# Substitutions in a minibinder against an archaeal Roadblock/LAMTOR2 protein

The surface this binder covers, on an archaeal Roadblock/LAMTOR2 domain-containing protein, is mostly helical. It presents alanines, methionines and a few other side chains, with lysines at one end, a glutamate toward the other and a short loop alongside. The binder has 63 residues and lays two helices against it. Every structure and every effect on binding described here is computed rather than measured.

Target sequence: MLADGAARLQTVLAELRRLPGILGVTIARRDGILIAHSLPKNMDPKKIAAMAAAIVGTSEMAAVEMGLGTFNQSIVDTHIGKLMATGAGEEAILVTMLRNEANMGLIHLSVDRAVQSIAGILLAQEVPA

Starting binder: SSPRELWKRLFSSAIKQNRDRRRRLRSEAENAPDGGSPEGQERIEAITAVIEVLEEFLAAVEA

The two are predicted to dock like this:
Amino acid sequence: MLADGAARLQTVLAELRRLPGILGVTIARRDGILIAHSLPKNMDPKKIAAMAAAIVGTSEMAAVEMGLGTFNQSIVDTHIGKLMATGAGEEAILVTMLRNEANMGLIHLSVDRAVQSIAGILLAQEVPA
Amino acid sequence: SSPRELWKRLFSSAIKQNRDRRRRLRSEAENAPDGGSPEGQERIEAITAVIEVLEEFLAAVEA
């Protein structure tokens, strides 16, 4: 069961990694626990997980304070690239690192599909309601 | 108030929330019959890393 879920998560990450412009992908819990990743060797997956949890946590608090509803994603846009941190169900975050040349329309569509798949996989790992 | 002041308050609130979560996890480990589980220790370490990132964010906004 855990090995099957992990394999399905890796399939989702592999599909994202095929998109032009994606530098790396990480799945983390909102408490900073690393779940899965597909990253270049020069990137520290545990550090990325902690950073994503911090970004998402503060962005969620901001959204609540401003009455904007449920958090969906945060984007850090730099001269070199982008970091997208997108909610994947109640407990997970998908972190997508991109070159600035990436097709953002395609990336947004693909990330939206990916987080729904991730949420479904992780929910299937939990005790059924 | 300014956007800078808003972010200072949000980072400070996030730090407090995570410190409270860590305190609860540490208390659970101290009260556990075997001194806590490896999973509990991993969560404490992860939350500590999150707090450190948030403290860096707050420091950057205050500079």

Each variant is made from the best design so far, the parent sequence, and compared with it. All substitutions are in the binder.

1. I47K replaces an isoleucine on binder helix 2 that only grazes target D31. The variant's predicted grip on the target neither tightens nor loosens, and the parent sequence stays. The lysine rests against D31, but binder R43 loses its salt bridge to that aspartate, and binder Q17 and V50 lose contact with target M61 and A54, respectively. Gains and losses may cancel.

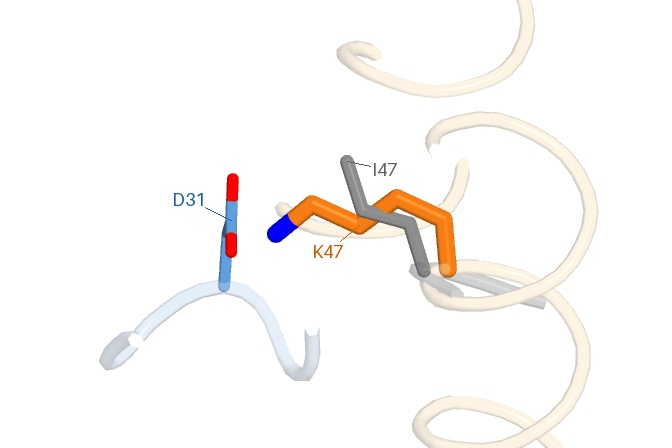
I47K beside target D31, with the old side chain in gray, the new one in orange and the target residue in blue. The close-ups each come from a single predicted structure, whose polar contacts are dashed; some don't hold up in repeat predictions, and the text doesn't count them.

2. S13I changes a serine on binder helix 1 that brushes target M61. Per the model, binding moves upward, and S13I is carried forward. The isoleucine packs against M61, plausibly offering a better nonpolar partner than serine does. Elsewhere, binder W7 picks up target A62, while binder Q17 lets go of M61.

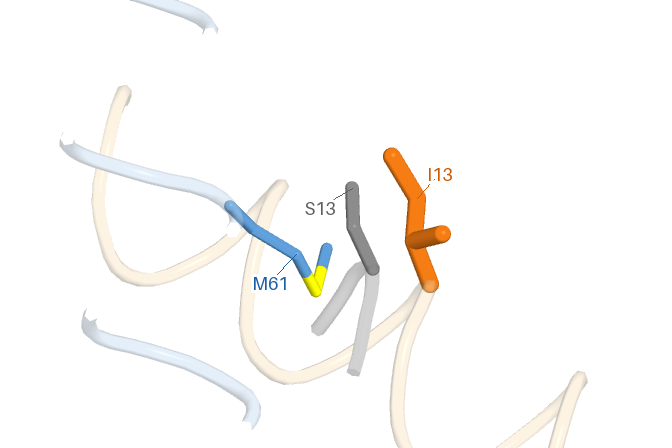
S13I beside target M61.

3. I13F puts an aromatic ring in place of that isoleucine against target M61. The complex is predicted to hold less tightly than with the parent sequence, so I13 stays. The phenylalanine cannot be placed reliably, which leaves a poor fit of the larger ring as only a guess.

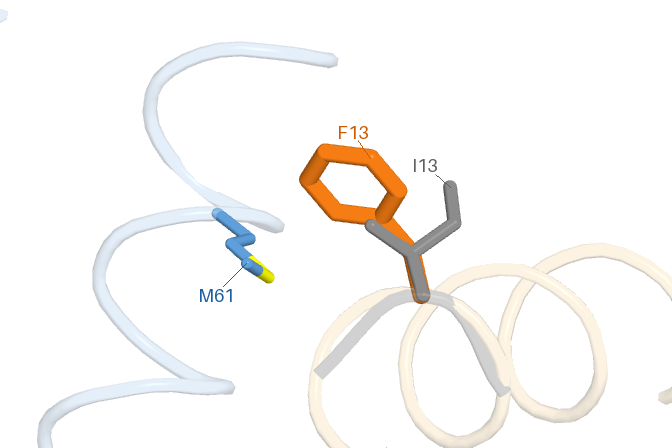
I13F beside target M61.

4. L54A shortens a helix 2 leucine that sits on target A54. The modelled grip loosens sharply, and the leucine is retained. There is no dependable pose to inspect, but a target alanine projects so little that the binder probably has to supply the reach.

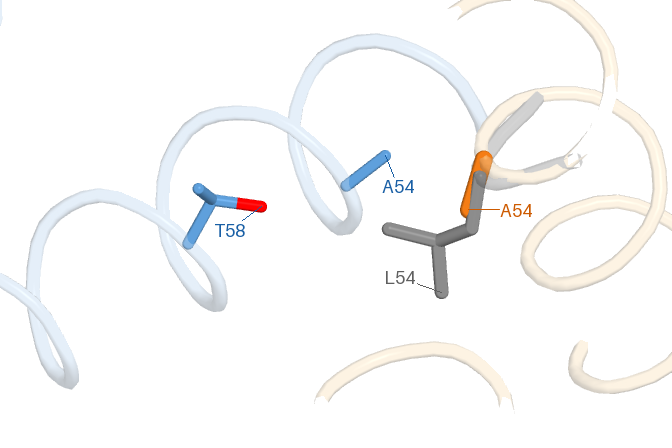
L54A with target A54 and T58.

5. F11Y adds a hydroxyl to the helix 1 ring lying against target T58. Computed binding moves upward, and Y11 joins the parent sequence. The tyrosine lies against the same threonine, so the contacts do not explain the gain, although a partly polar ring may suit a partly polar neighbour.

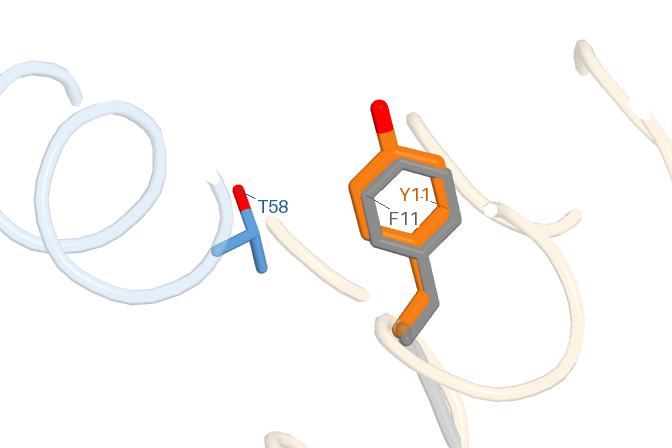
F11Y beside target T58.

6. R43Y replaces a helix 2 arginine that leans on target I33 and lies near the like charge of target R29. The predicted complex is less tight, so R43 stays. Tyrosine keeps the I33 contact and removes the apparent repulsion, leaving the loss unexplained. Perhaps arginine's charge is useful near target D31, even without a steady salt bridge.

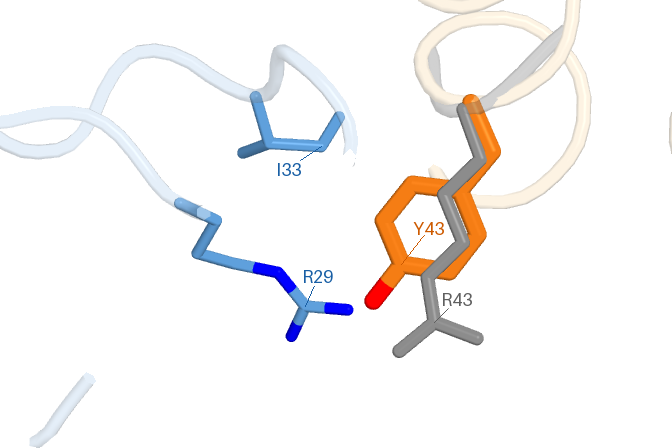
R43Y with target R29 and I33.

7. Y11I and I47M together change the tyrosine on target T58 and the isoleucine grazing target D31. The predicted grip loosens greatly, and neither is kept. Binder I11 scarcely reaches T58, while M47 remains marginal at D31. Lost ring packing is the likelier cause, though the pair does not separate the two effects.

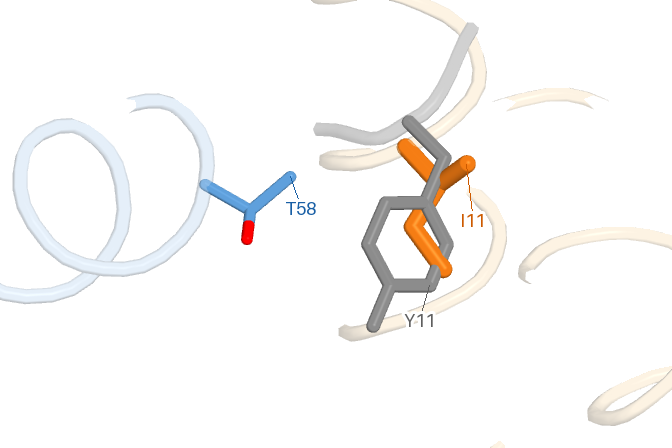
Y11I beside target T58.

8. R9P replaces a helix 1 arginine that forms a salt bridge with target E65. Per the model, binding moves downward, and the arginine is retained. Proline makes no lasting contact with the target. It removes the charge pair and lacks the backbone hydrogen bond donor a helix uses, and either could contribute.

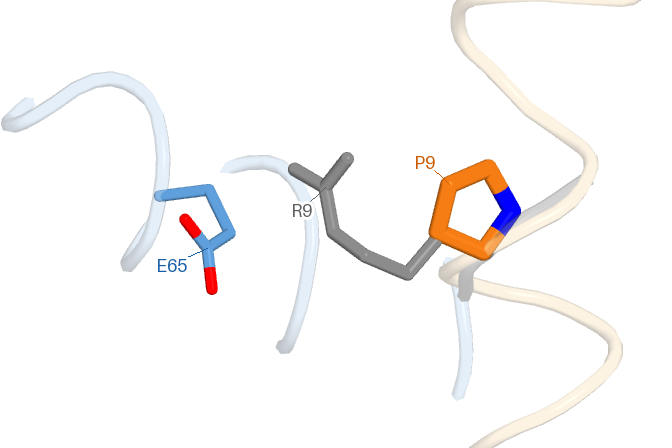
R9P beside target E65.

9. A49E puts an acid on helix 2 where alanine lightly touches target A50. The complex is predicted to be far weaker, and the substitution is dropped. The glutamate only skims target K46, K47 and A50, forming no salt bridge despite the nearby lysines. It may give up some hydration without gaining a partner.

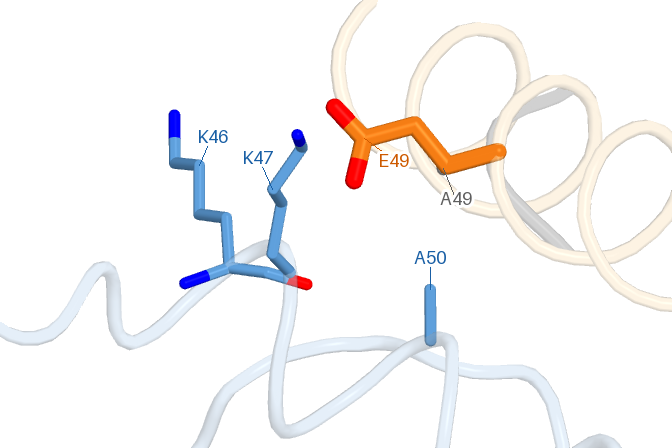
A49E with target K46, K47 and A50.

10. L10W enlarges a helix 1 leucine nestled against target M61 and A62. The computed grip loosens markedly, so L10 stays. No trustworthy placement emerges for the tryptophan, whose indole may simply be too large for a site that accommodates leucine.

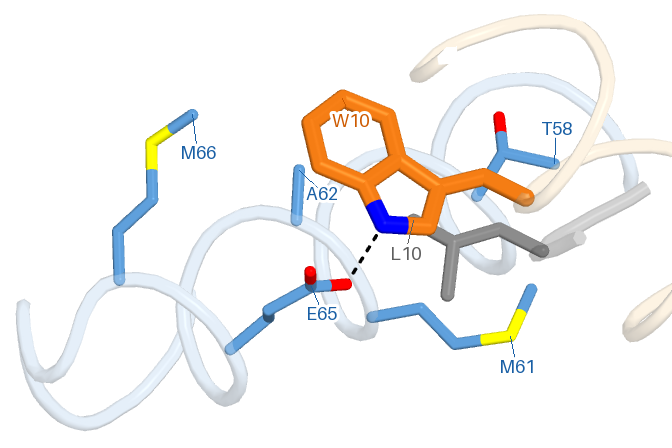
L10W with target T58, M61, A62, E65 and M66.

11. A49L returns to the alanine at the edge of target A50. Modelled binding moves upward, and L49 is carried forward. The leucine packs against target K46, although binder V50 loses its contact with target A54. Lysine has a long hydrocarbon stem, and a nonpolar contact there would explain why leucine helps where glutamate does not.

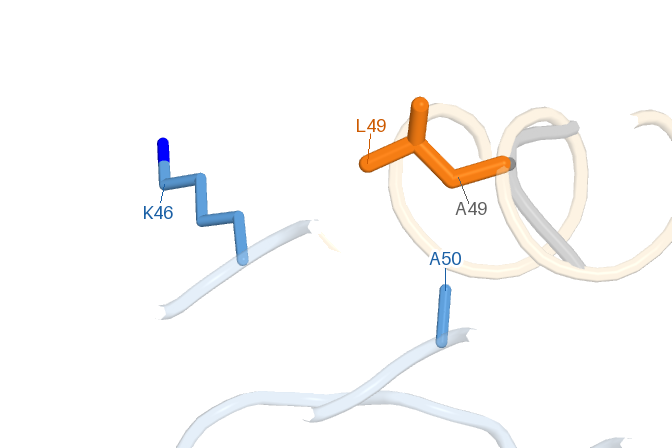
A49L with target K46 and A50.

12. V53A and F57L shrink two helix 2 residues: the valine touches target K47, A50, M51 and A54, and the phenylalanine touches target A54 and I55. The complex is predicted to bind more tightly, and both enter the parent sequence. Binder A53 and L57 now each rest on target M51. Smaller side chains may let the helix seat better despite touching less, but this variant cannot apportion the credit.

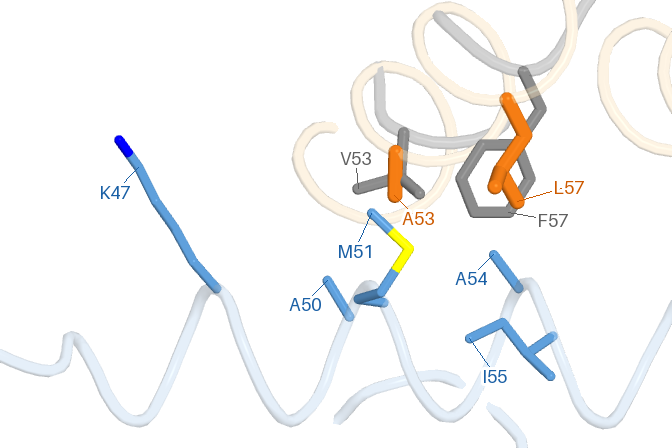
V53A and F57L with target K47, A50, M51, A54 and I55.

13. G40E changes a helix 2 glycine with no persistent target contact. The expected grip is neither tighter nor looser, and G40 stays. The glutamate also finds no partner, so any benefit from its greater helix propensity apparently does not reach the interface.

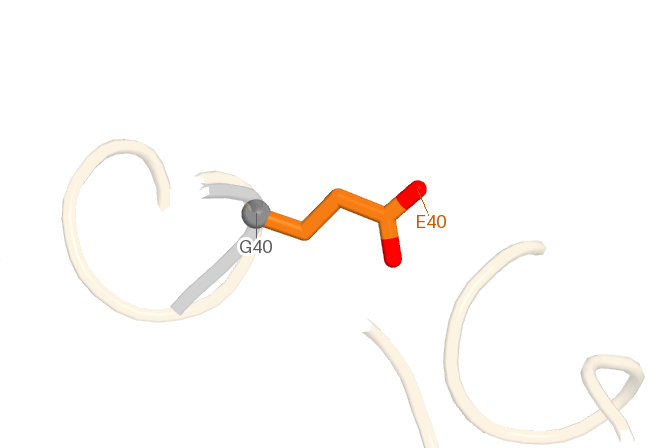
G40E, with no target residue close enough to draw.

14. L54M exchanges the leucine on target A54 for an unbranched side chain of similar size. Per the model, binding falls steeply, and L54 is retained. Methionine still meets that alanine, so the contacts alone give no explanation. Taken with L54A, the result suggests that leucine's branched shape matters as well as its reach.

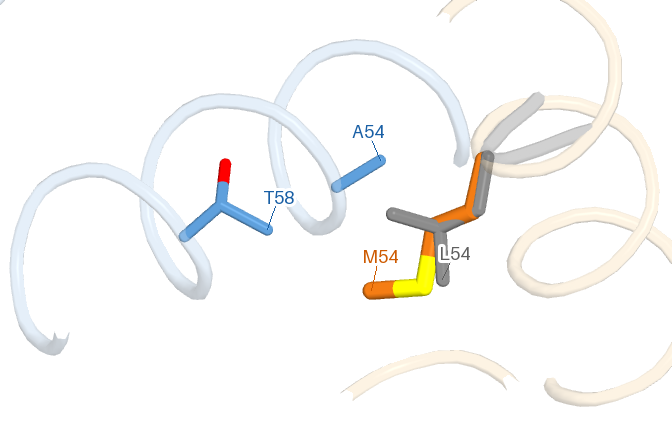
L54M with target A54 and T58.

15. L57P replaces the helix 2 leucine resting on target M51. The modelled complex is far less tight than with the parent sequence, and L57 stays. The resulting pose is uncertain, but proline probably distorts the helix as well as removing the leucine's packing.

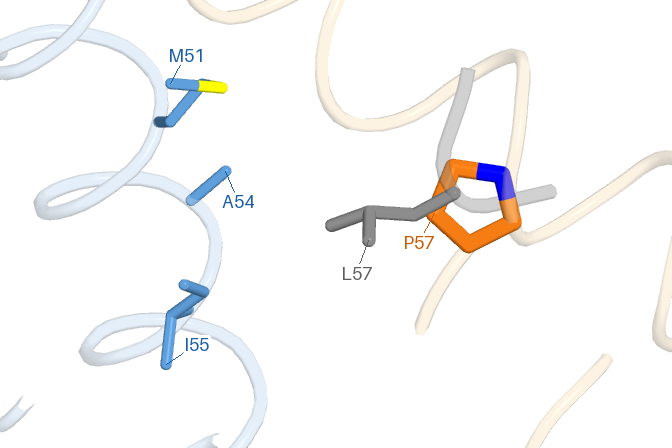
L57P with target M51, A54 and I55.

16. K16R on helix 1 and Q41H on helix 2 alter residues that make no stable contact with the target. The predicted grip is essentially unchanged, and neither is adopted. The new side chains do not engage the target either, which probably accounts for the indifference.

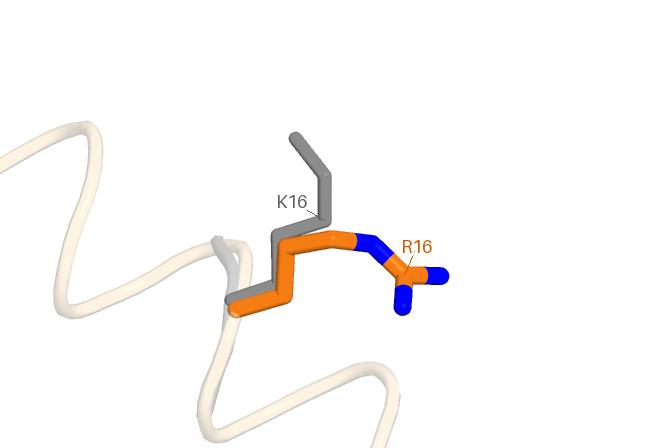
K16R, with no target residue near enough to show.

17. A53V restores the original valine where the binder's alanine sits on target M51. Computed binding moves sharply downward, so the alanine stays. Valine again touches target K47, A50, M51 and A54, but binder L57 loses M51. This isolates the value of alanine when L57 is present, and suggests that valine props the helix away from its better seating.

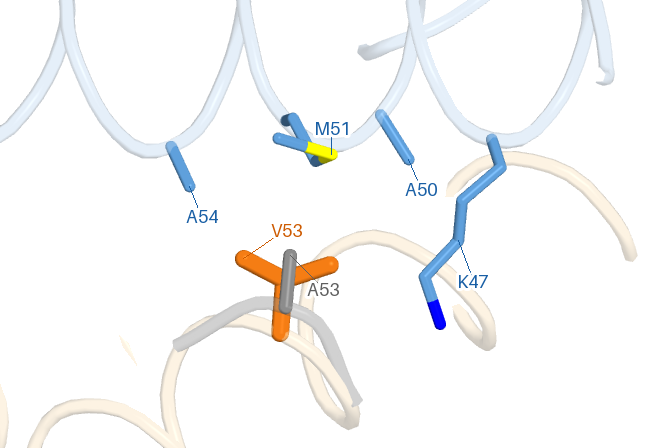
A53V with target K47, A50, M51 and A54.

18. E30R and N31R place arginines at two helix 1 positions that have no regular partner on the target. The complex is predicted to be about as tight as before, and the parent sequence stands. Neither arginine settles on the target, so the added positive charge seems too remote to matter.

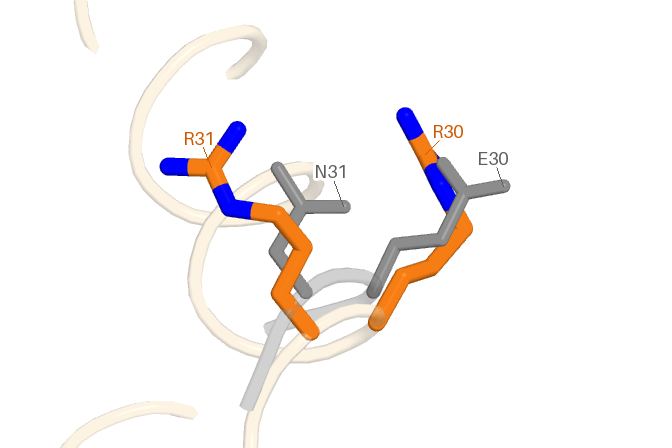
E30R and N31R, with no target residue close enough to draw.

19. S27A removes the hydroxyl from a helix 1 serine that lies outside the interface. The modelled grip neither tightens nor loosens, and S27 stays. The alanine likewise makes no sustained contact, presumably leaving the binding surface as it is.

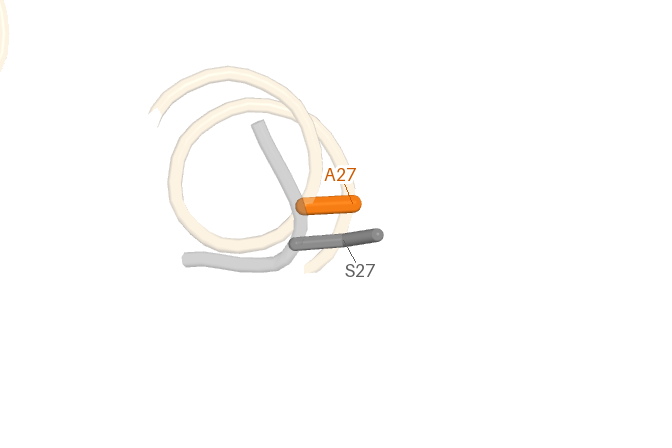
S27A, with no target residue near enough to show.

The best design overall is variant 12, which carries F11Y, S13I, A49L, V53A and F57L. It is predicted to bind far better than the starting binder, and its interface is modelled with confidence.

Final binder: SSPRELWKRLYSIAIKQNRDRRRRLRSEAENAPDGGSPEGQERIEAITLVIEALEELLAAVEA

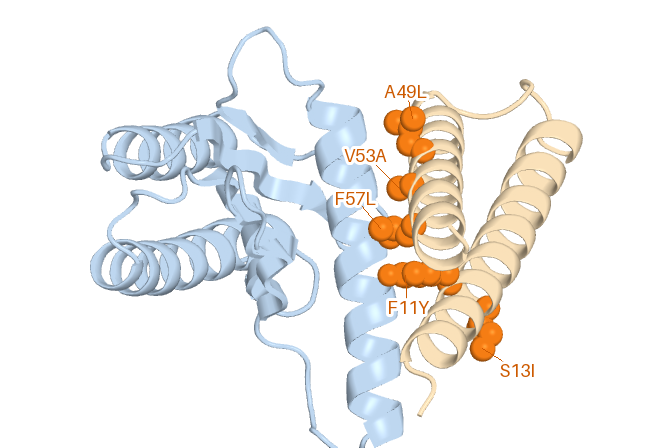
The whole final complex, with the target in pale blue, the binder in pale orange and the side chains that differ from the start as orange spheres.

For this target, the predictions favor a largely nonpolar face with closely matched side chain sizes. On binder helix 1, that means L10 against target M61 and A62, I13 against M61, and an aromatic ring at position 11, preferably tyrosine, over target T58. Binder R9 adds a salt bridge to target E65, and binder W7, which is never varied, covers target T58, S59 and A62.

On helix 2, the predictions favor leucine at 49 against target K46, leucine at 54 against target A54, and a small alanine at 53 alongside L57, both on target M51. Arginine is preferred to tyrosine at 43, for reasons the contacts leave open. Binder E42 and A46 on target I33, and binder V50 on target A50, complete the interface but are untested.

The predictions argue against larger aromatics at binder positions 10 and 13, glutamate at 49, valine at 53 alongside L57, alanine or methionine at 54, and proline at 9 or 57. The substitutions tried away from the interface make little predicted difference, and within it, a good fit appears to count for more than touching additional target residues.